Changing an antibody against a molybdopterin synthase sulfur carrier subunit

The target was the sulfur carrier subunit of molybdopterin synthase from Planctomycetota, a small protein involved in making the molybdenum cofactor. The site comprised a loop and helix near its N-terminus, a neighboring strand and loops, and its C-terminal tail. Structures and outcomes alike were model predictions, so experiments might show different effects on binding.

Target sequence: MTVLLFARARDLLGIDRLEIDEAATVGDLRRRLTQLYPKLAGLAAVSAFAVNNEFASDTTPIPANAEVALLPPVSGG

Starting antibody Fv: VH: DVQLQESGPSLVKPSQTLSLTCSVTGDSITDDGWSWIRKFPGNRLEYMGFVFSDRLSLYNPSLKSRISITRDTSKNQYYLDLNSVTTEDTATYYCANYYLDYWGQGTLVTVSA VL: DIVLTQSPATLSVTPGNSVSLSCRASQSVGNRLHWYQQKSHESPRLLIKYASTRLSGIPSRFSGSGSGTDFTLSINSVETEDFGMYFCQQGVDGKVTFGGGTKLEIK

Backbone model:
């Protein structure tokens, strides 16, 4: 799956997207991002996610070939 | 020194599309998210949504059937289109960055026959 | 949606006195609650982020406190330029909501 990065997430890694092996839910993706990208771990813990342009929770399933976005906290960082 | 400025019509008729432009100076819009917010008469604020790229826009579910937020990186502008407006869409419209710490000055749009 | 309820709706104060404005969230937002000021004919201005962190350039008479569901913006010794609207805001789940606002006006 593709994980889009913008704002602080892009700044931390210096790239605007990641290619990640499939994860069953947003919660699984959050854990996998923390493991694969330690620099992102703190931000991933406090960020929301969108799945195919919809707001998602940690229990939201991720369809095959989904486009996911990591949404940093809107105000304050 | 990021600055945002709204532009567009101040009067729109019911059933028409409200179209606004936000012009951004002092930084490129390419790498960040950009938002629209409105304030109704009576001082209620509503977050409308944001655009990040041609493939990533997120909208308030209450508006999702009527709203489009798009951008043009060559002009350093982003846009609000709100379809099928009614008098209840009368508000002051603000553009702002994703973090909501840089705002435009706002533009009043009145929806009236 | 996370609902933010601000009270009172209007707060009348004589300059020089101190005030507290309340914001209550319908569910916990941790410390991820932010305060804005909006004066007449101006855009909103971020005052306090993360419940208690004052932005650069904001007078020290403004302070924020609270966590979870109950938050307070305090203004010590209100000045005439402080009159206007105050809003709280959260975006914990990515969807931003604002409180209904408190109007601070001269008594």
């Amino acid at each position: 799956m593709t994980v889009l990065l913008f704002a602080r997430a892009r700044d931390l890694l210096g790239i605007d997207r990641l290619e990640i092996d499939e994860a069953a839910t947003v919660g699984d993706l959050r854990r996998r991002l923390t493991q694969l990208y330690p620099k992102l771990a703190g931000l991933a813990a406090v960020s929301a996610f969108a799945v195919n342009n919809e707001f998602a929770s940690d229990t939201t399933p991720i369809p095959a070939n989904a486009e996911v976005a990591l949404l940093p906290p809107v105000s304050g960082g | 020194d990021v600055q945002l400025q709204e532009s567009g019509p101040s009067l729109v008729k019911p059933s028409q599309t409200l179209s606004l432009t936000c012009s951004v100076t002092g930084d490129s819009i390419t790498d960040d998210g950009w938002s629209w917010i409105r304030k109704f008469p009576g001082n209620r604020l509503e977050y409308m949504g944001f655009v990040f790229s041609d493939r990533l826009s997120l909208y308030n579910p209450s508006l999702k059937s009527r709203i489009s937020i798009t951008r043009d990186t060559s002009k350093n502008q982003y846009y609000l289109d709100l379809n099928s407006v009614t008098t209840e869409d009368t508000a002051t419209y603000y553009c702002a960055n994703y973090y909501l710490d840089y705002w435009g000055q706002g533009t009043l749009v009145t929806v009236s026959a | 949606d996370i609902v933010l309820t601000q009270s009172p709706a209007t707060l009348s104060v004589t300059p020089g006195n101190s005030v507290s404005l309340s914001c209550r969230a319908s569910q916990s937002v941790g410390n991820r609650l932010h305060w804005y000021q909006q004066k007449s004919h101006e855009s909103p201005r971020l005052l306090i982020k993360y419940a208690s962190t004052r932005l650069s350039g904001i007078p020290s008479r403004f302070s924020g406190s609270g966590s979870g569901t109950d938050f307070t913006l305090s203004i010590n010794s209100v000045e005439t330029e402080d009159f206007g609207m105050y809003f709280c805001q959260q975006g914990v789940d990515g969807k931003v909501t604002f409180g209904g606002g408190t109007k601070l006006e001269i008594k």

Antibody residues are marked HC (heavy chain) or LC (light chain) and numbered sequentially along each chain. Each step was compared with the parent sequence, the best design up to that point.

The first step changed HC glycine 33 to histidine, in CDR-H1, and the variant was predicted to bind worse. Glycine had only grazed target Phe6, whereas histidine packed against it and hydrogen-bonded to the target Ala7 backbone. However, HC Phe50 and Tyr98 lost Phe6, suggesting that the added bulk displaced useful neighbors. Glycine stayed.

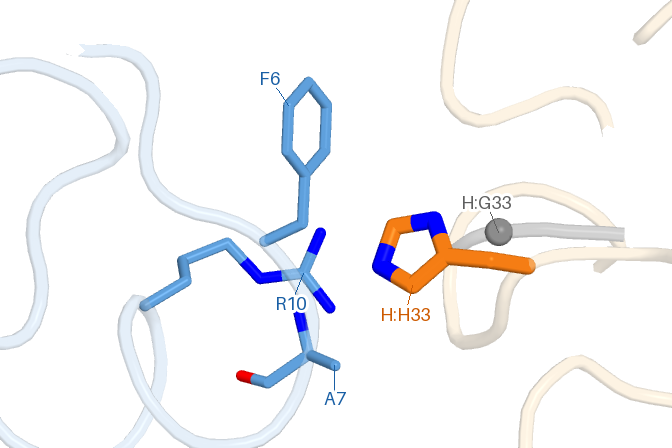
HC glycine 33 to histidine near target Phe6, Ala7 and Arg10, with the old side chain gray, the new one orange and the target blue. Here and below, any dashes link polar atoms that lie close in one sampled model; some don't hold up in repeat predictions, and the text doesn't count them.

Step 2 changed HC phenylalanine 52 to methionine, in CDR-H2, and predicted affinity was higher. Both side chains lay against target Phe6, and HC Phe50 lost its contact there, so the contacts did not explain the gain. Flexible methionine may have fitted the ring more comfortably. This became the parent sequence.

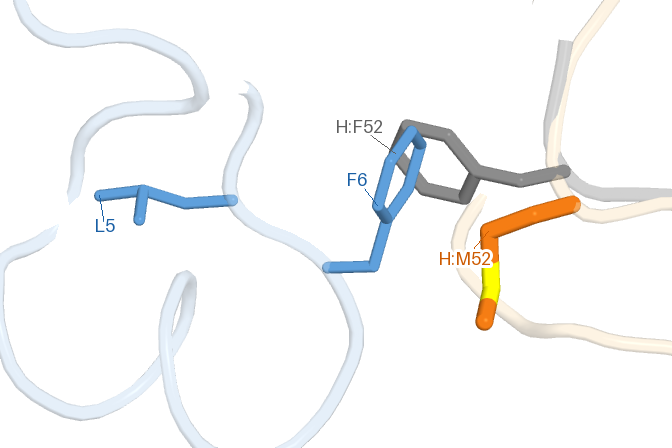
HC phenylalanine 52 to methionine beside target Leu5 and Phe6.

Changing HC leucine 58 to phenylalanine in step 3 gave what was expected to be a much weaker binder. This CDR-H2 leucine had nestled among target Ala50, Asn53, Glu54, Phe55 and Leu71. The ring kept only Phe55 and Leu71, probably because its flat, rigid shape fitted the patch poorly. Leucine was retained.

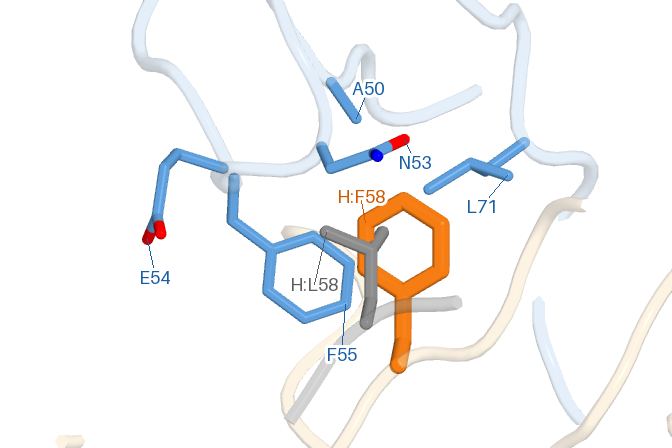
HC leucine 58 to phenylalanine among target Ala50, Asn53, Glu54, Phe55 and Leu71.

Step 4, HC tyrosine 99 to tryptophan in CDR-H3, left predicted affinity about the same. Tryptophan kept target Ala7 and Gly77 and reached Pro72, but gave up Ser75 and a hydrogen bond to the Arg8 backbone. The trade appeared even, and the change was not kept.

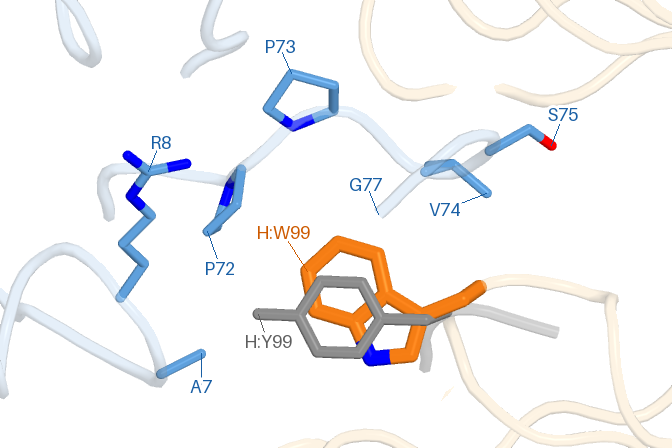
HC tyrosine 99 to tryptophan near target Ala7, Arg8, Pro72, Ser75 and Gly77.

In step 5, HC arginine 55 to tyrosine came out level in the prediction. The CDR-H2 arginine had formed a salt bridge with target Glu67 and a backbone hydrogen bond with Asn53, but sat near the like-charged Arg17. Tyrosine merely brushed Glu67, so lost attraction and relieved repulsion may have canceled. Arginine remained.

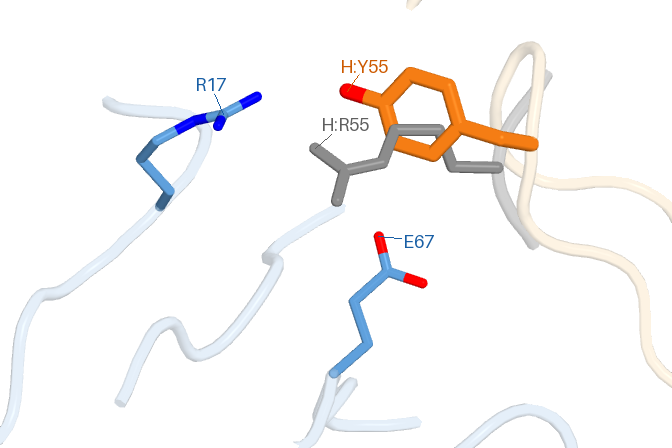
HC arginine 55 to tyrosine near target Arg17 and Glu67.

Step 6 changed HC serine 57 to threonine, also in CDR-H2, with little effect on predicted binding. Both residues only skimmed target Asn53, so the extra methyl group apparently had little to engage. The parent sequence stood.

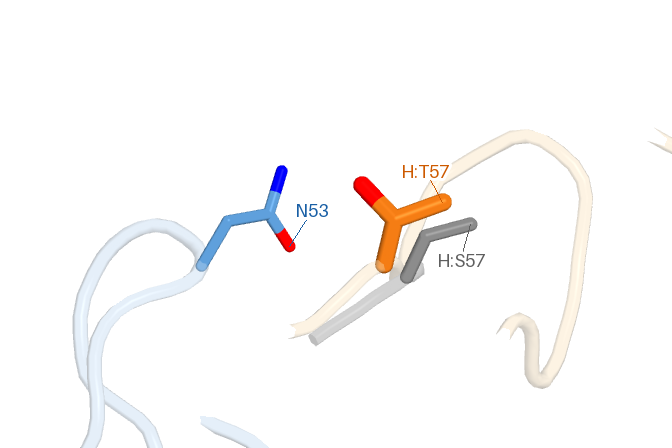
HC serine 57 to threonine beside target Asn53.

With HC tyrosine 98 to phenylalanine, step 7 came out behind in the prediction. The CDR-H3 ring still rested on target Pro72 and Val74, but without its hydroxyl it could not hydrogen-bond to the Pro72 backbone. That bond was the likely difference, and tyrosine stayed.

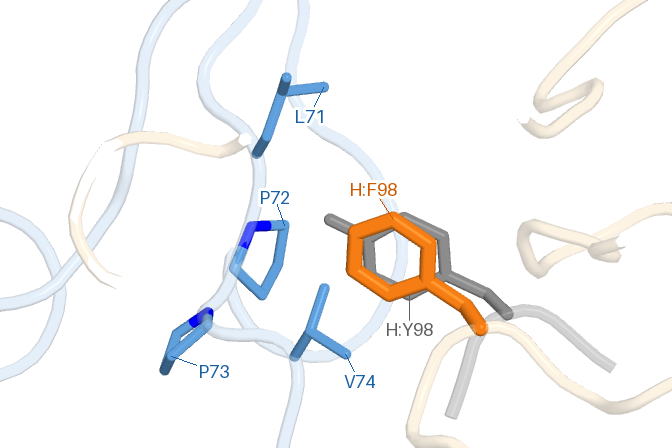
HC tyrosine 98 to phenylalanine beside target Leu71 through Val74.

Step 8 combined HC tyrosine 59 to histidine with HC tyrosine 99 to valine, and the pair was predicted to bind better. HC position 59, in CDR-H2, hardly touched target Phe55 either way. Valine gave up target Ala7, Arg8 and Gly77 but kept Ser75, adding a backbone hydrogen bond to it, while HC Met52 reached target Pro72. This step alone could not divide the credit. Both changes entered the parent sequence.

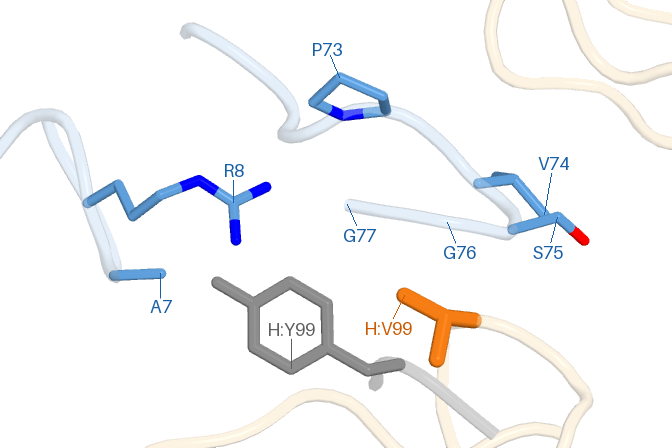
HC tyrosine 99 to valine near target Ala7, Arg8 and Pro73 through Gly77.

Step 9 changed LC arginine 32 to tyrosine, in CDR-L1, and predicted affinity was far lower. Arginine had hydrogen-bonded to the backbone of target Val46. Tyrosine lay against Val46 and Pro73 without that bond, and HC Phe50 and Met52 lost target Phe55 and Pro72, respectively. The long hydrogen-bond donor may have helped position both chains, and it was retained.

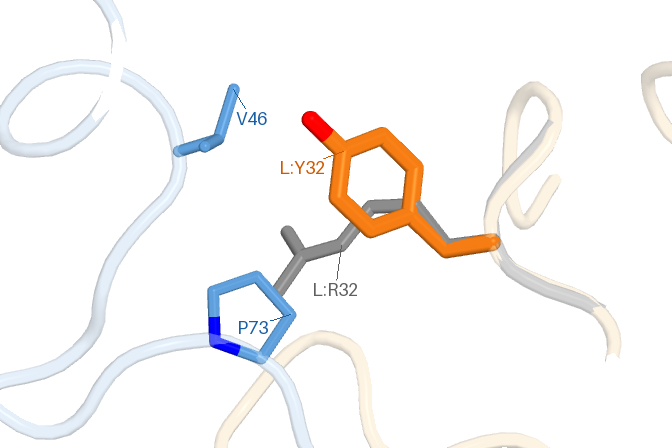
LC arginine 32 to tyrosine near target Val46 and Pro73, with the old binder overlaid on the new pose.

Step 10 paired LC tyrosine 50 to phenylalanine with LC lysine 95 to isoleucine, and the result was predicted to bind much worse. In CDR-L2, phenylalanine kept target Gly76 but lost both the packing and the hydrogen bond with Ser75. In CDR-L3, isoleucine met target Phe55 as lysine had. The missing hydroxyl was a plausible cause, though neither change was tried alone. Both were dropped.

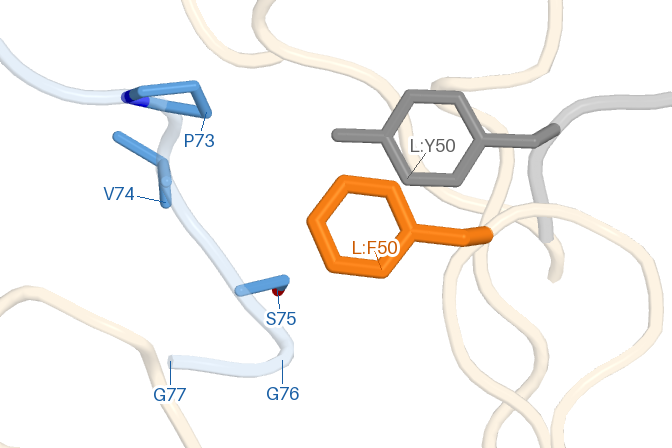
LC tyrosine 50 to phenylalanine beside target Pro73 through Gly77.

Step 11 tried HC tyrosine 98 to phenylalanine in the updated parent sequence, and it was again expected to be a weaker binder. Packing on target Pro72 and Val74 survived while the hydrogen bond vanished, strengthening the case for keeping the hydroxyl.

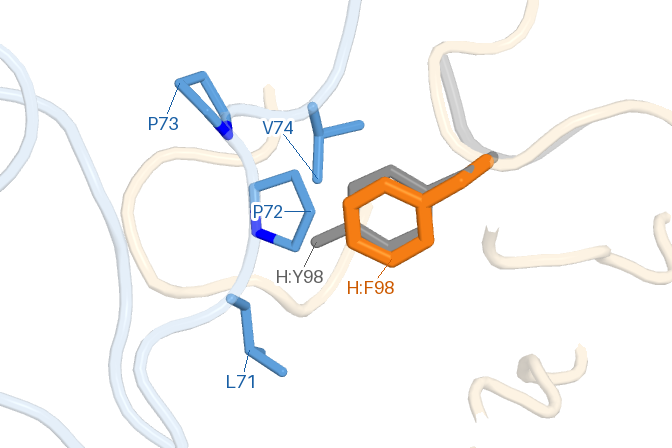
HC tyrosine 98 to phenylalanine next to target Pro72 and Val74.

For step 12, HC leucine 56 to proline in CDR-H2, predicted affinity was lower. Leucine had spanned target Phe6 and Ala69, whereas proline only grazed Asn53. Proline probably lacked the reach to cover that hydrophobic surface and may also have constrained the loop. Leucine stayed.

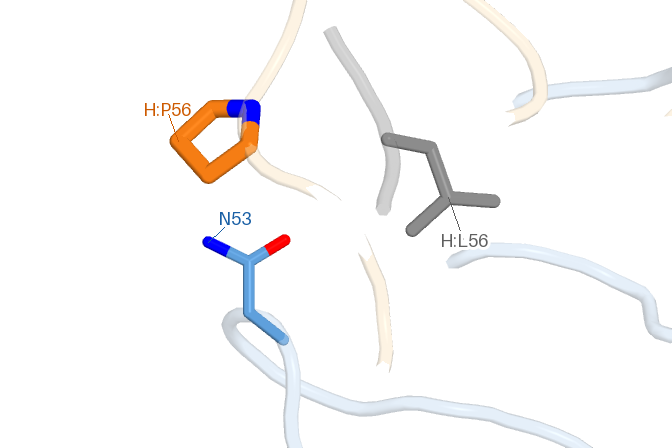
HC leucine 56 to proline near target Asn53, with the old binder overlaid on the new pose.

Step 13 changed HC serine 53 to threonine, in CDR-H2, and came out far behind in the prediction. Serine had scarcely touched target Phe6, and threonine scarcely touched Leu4. Around it, HC Leu56 lost target Phe6 and HC Met52 moved from target Pro72 to Leu4. Branching next to the backbone may have shifted the loop. The change was discarded.

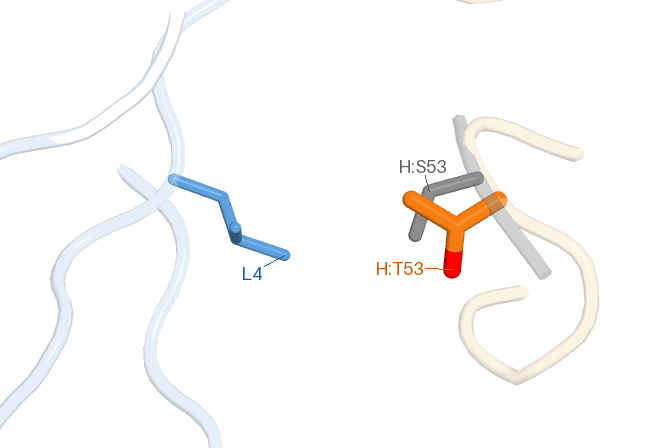
HC serine 53 to threonine near target Leu4, with the old binder overlaid on the new pose.

Step 14 returned HC valine 99 to tyrosine, which was predicted to bind worse. Valine's close contact and backbone hydrogen bond with target Ser75 gave way to glancing contacts along the tail and with Ala7 and Arg8. Because HC His59 was still present, this isolated a benefit of valine, which was kept.

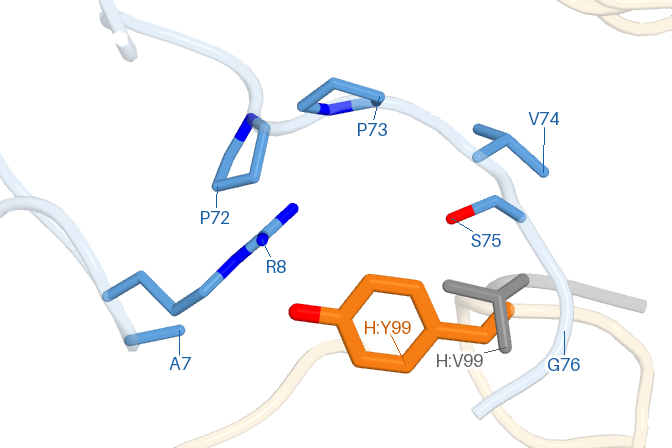
HC valine 99 to tyrosine near target Ala7, Arg8 and Pro72 through Gly76.

Step 15 joined HC aspartate 31 to leucine with HC phenylalanine 50 to tryptophan, and predicted affinity was much lower. In CDR-H1, leucine gained a backbone hydrogen bond with target Arg10, which aspartate had only brushed, but removed a complementary charge. In CDR-H2, tryptophan kept target Leu71 but lost Phe55, and HC Leu56 left target Phe6. Either change could have been responsible, and neither was carried forward.

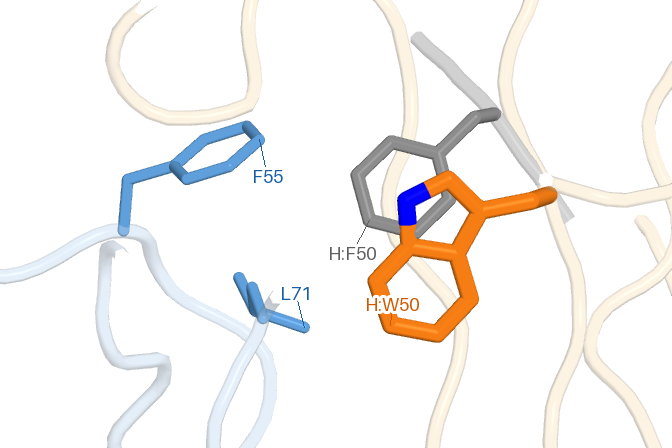
HC phenylalanine 50 to tryptophan beside target Phe55 and Leu71.

In step 16, HC serine 53 to glutamate was expected to be a stronger binder. Where serine had made little contact, glutamate packed against target Phe6 and formed a salt bridge with Arg10. HC Arg55 also moved onto target Phe6 and the Leu5 backbone, leaving Glu67. Unlike threonine, glutamate had the length and charge to reach Arg10, which probably explained the gain. This became the parent sequence.

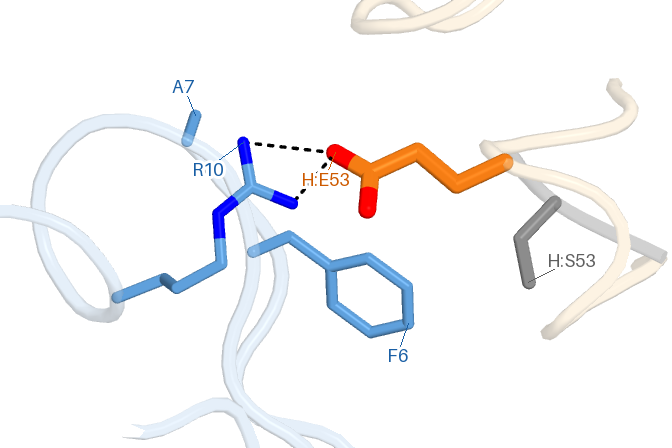
HC serine 53 to glutamate near target Phe6, Ala7 and Arg10.

Step 17 changed HC methionine 52 to glutamate, and the variant was predicted to bind far worse. Glutamate kept target Phe6 and formed its own salt bridge with Arg10, but lost Pro72. HC Glu53 slipped off target Phe6 and neared the like-charged Asp16. Adding a charge at this hydrophobic contact seemed to cost more than the bridge returned, so methionine stayed.

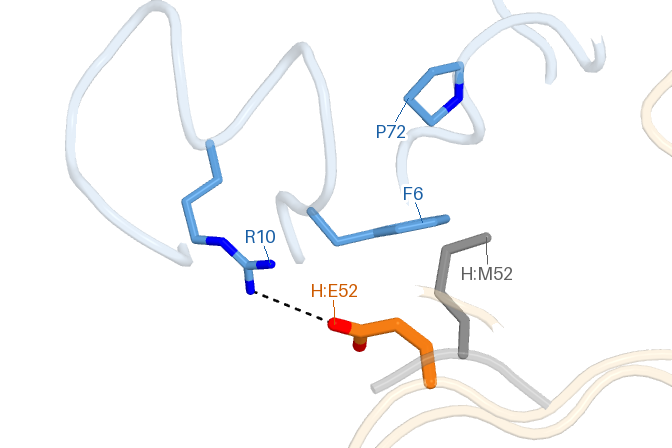
HC methionine 52 to glutamate among target Phe6, Arg10 and Pro72.

Step 18 made HC methionine 52 to isoleucine together with HC valine 99 to tyrosine, and came out far behind in the prediction. Isoleucine held target Phe6 but not Pro72. Tyrosine exchanged target Val74 for Ala7, Arg8, Gly77 and hydrogen bonding with Ser75. HC Glu53 lost its salt bridge to target Arg10, although HC Asp31 gained one. Isoleucine's share of the loss could not be separated, and both changes were dropped.

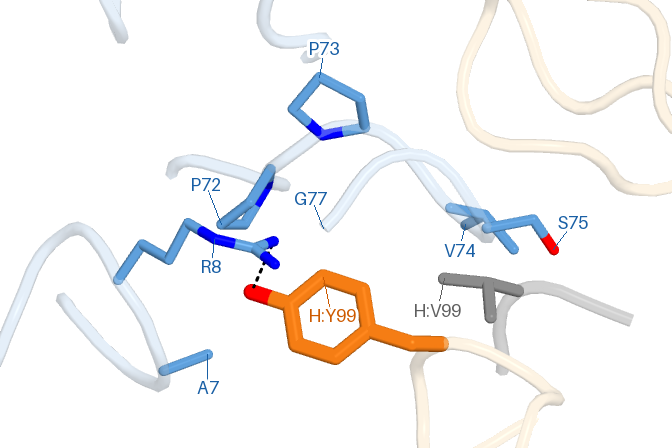
HC valine 99 to tyrosine near target Ala7, Arg8, Pro72 through Ser75, and Gly77.

The best design was therefore the parent sequence from step 16, carrying HC Met52, Glu53, His59 and Val99 with an unchanged LC. It was predicted to bind far better than the starting antibody, and its interface was modelled with confidence.

Final sequence: VH: DVQLQESGPSLVKPSQTLSLTCSVTGDSITDDGWSWIRKFPGNRLEYMGFVMEDRLSLHNPSLKSRISITRDTSKNQYYLDLNSVTTEDTATYYCANYVLDYWGQGTLVTVSA VL: DIVLTQSPATLSVTPGNSVSLSCRASQSVGNRLHWYQQKSHESPRLLIKYASTRLSGIPSRFSGSGSGTDFTLSINSVETEDFGMYFCQQGVDGKVTFGGGTKLEIK

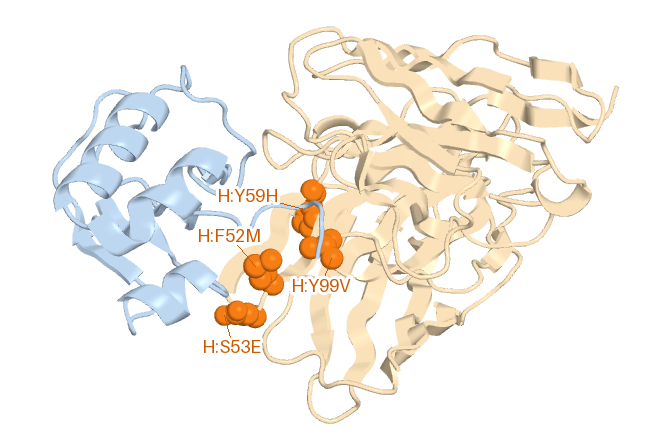
The final complex, with the target pale blue, the antibody pale orange and the side chains that differ from the start as orange spheres.

On the target's body, the predictions favored well-fitted hydrophobic side chains: flexible HC Met52 on target Phe6 and Pro72, HC Leu56 on target Phe6 and Ala69, and HC Leu58 on the patch around target Phe55 and Leu71. They favored a long acidic residue at HC position 53 to meet target Arg10. Toward the tail, they favored compact HC Val99 against target Val74 and hydrogen-bond donors aimed at the target backbone: HC Tyr98 to Pro72, LC Arg32 to Val46 and, less certainly, LC Tyr50 to Ser75.

The predictions argued against removing those donors, placing rings at HC positions 33 or 58, or using glutamate at HC 52, threonine at HC 53 or proline at HC 56. A new contact or salt bridge often failed to help when it disturbed the packing around it.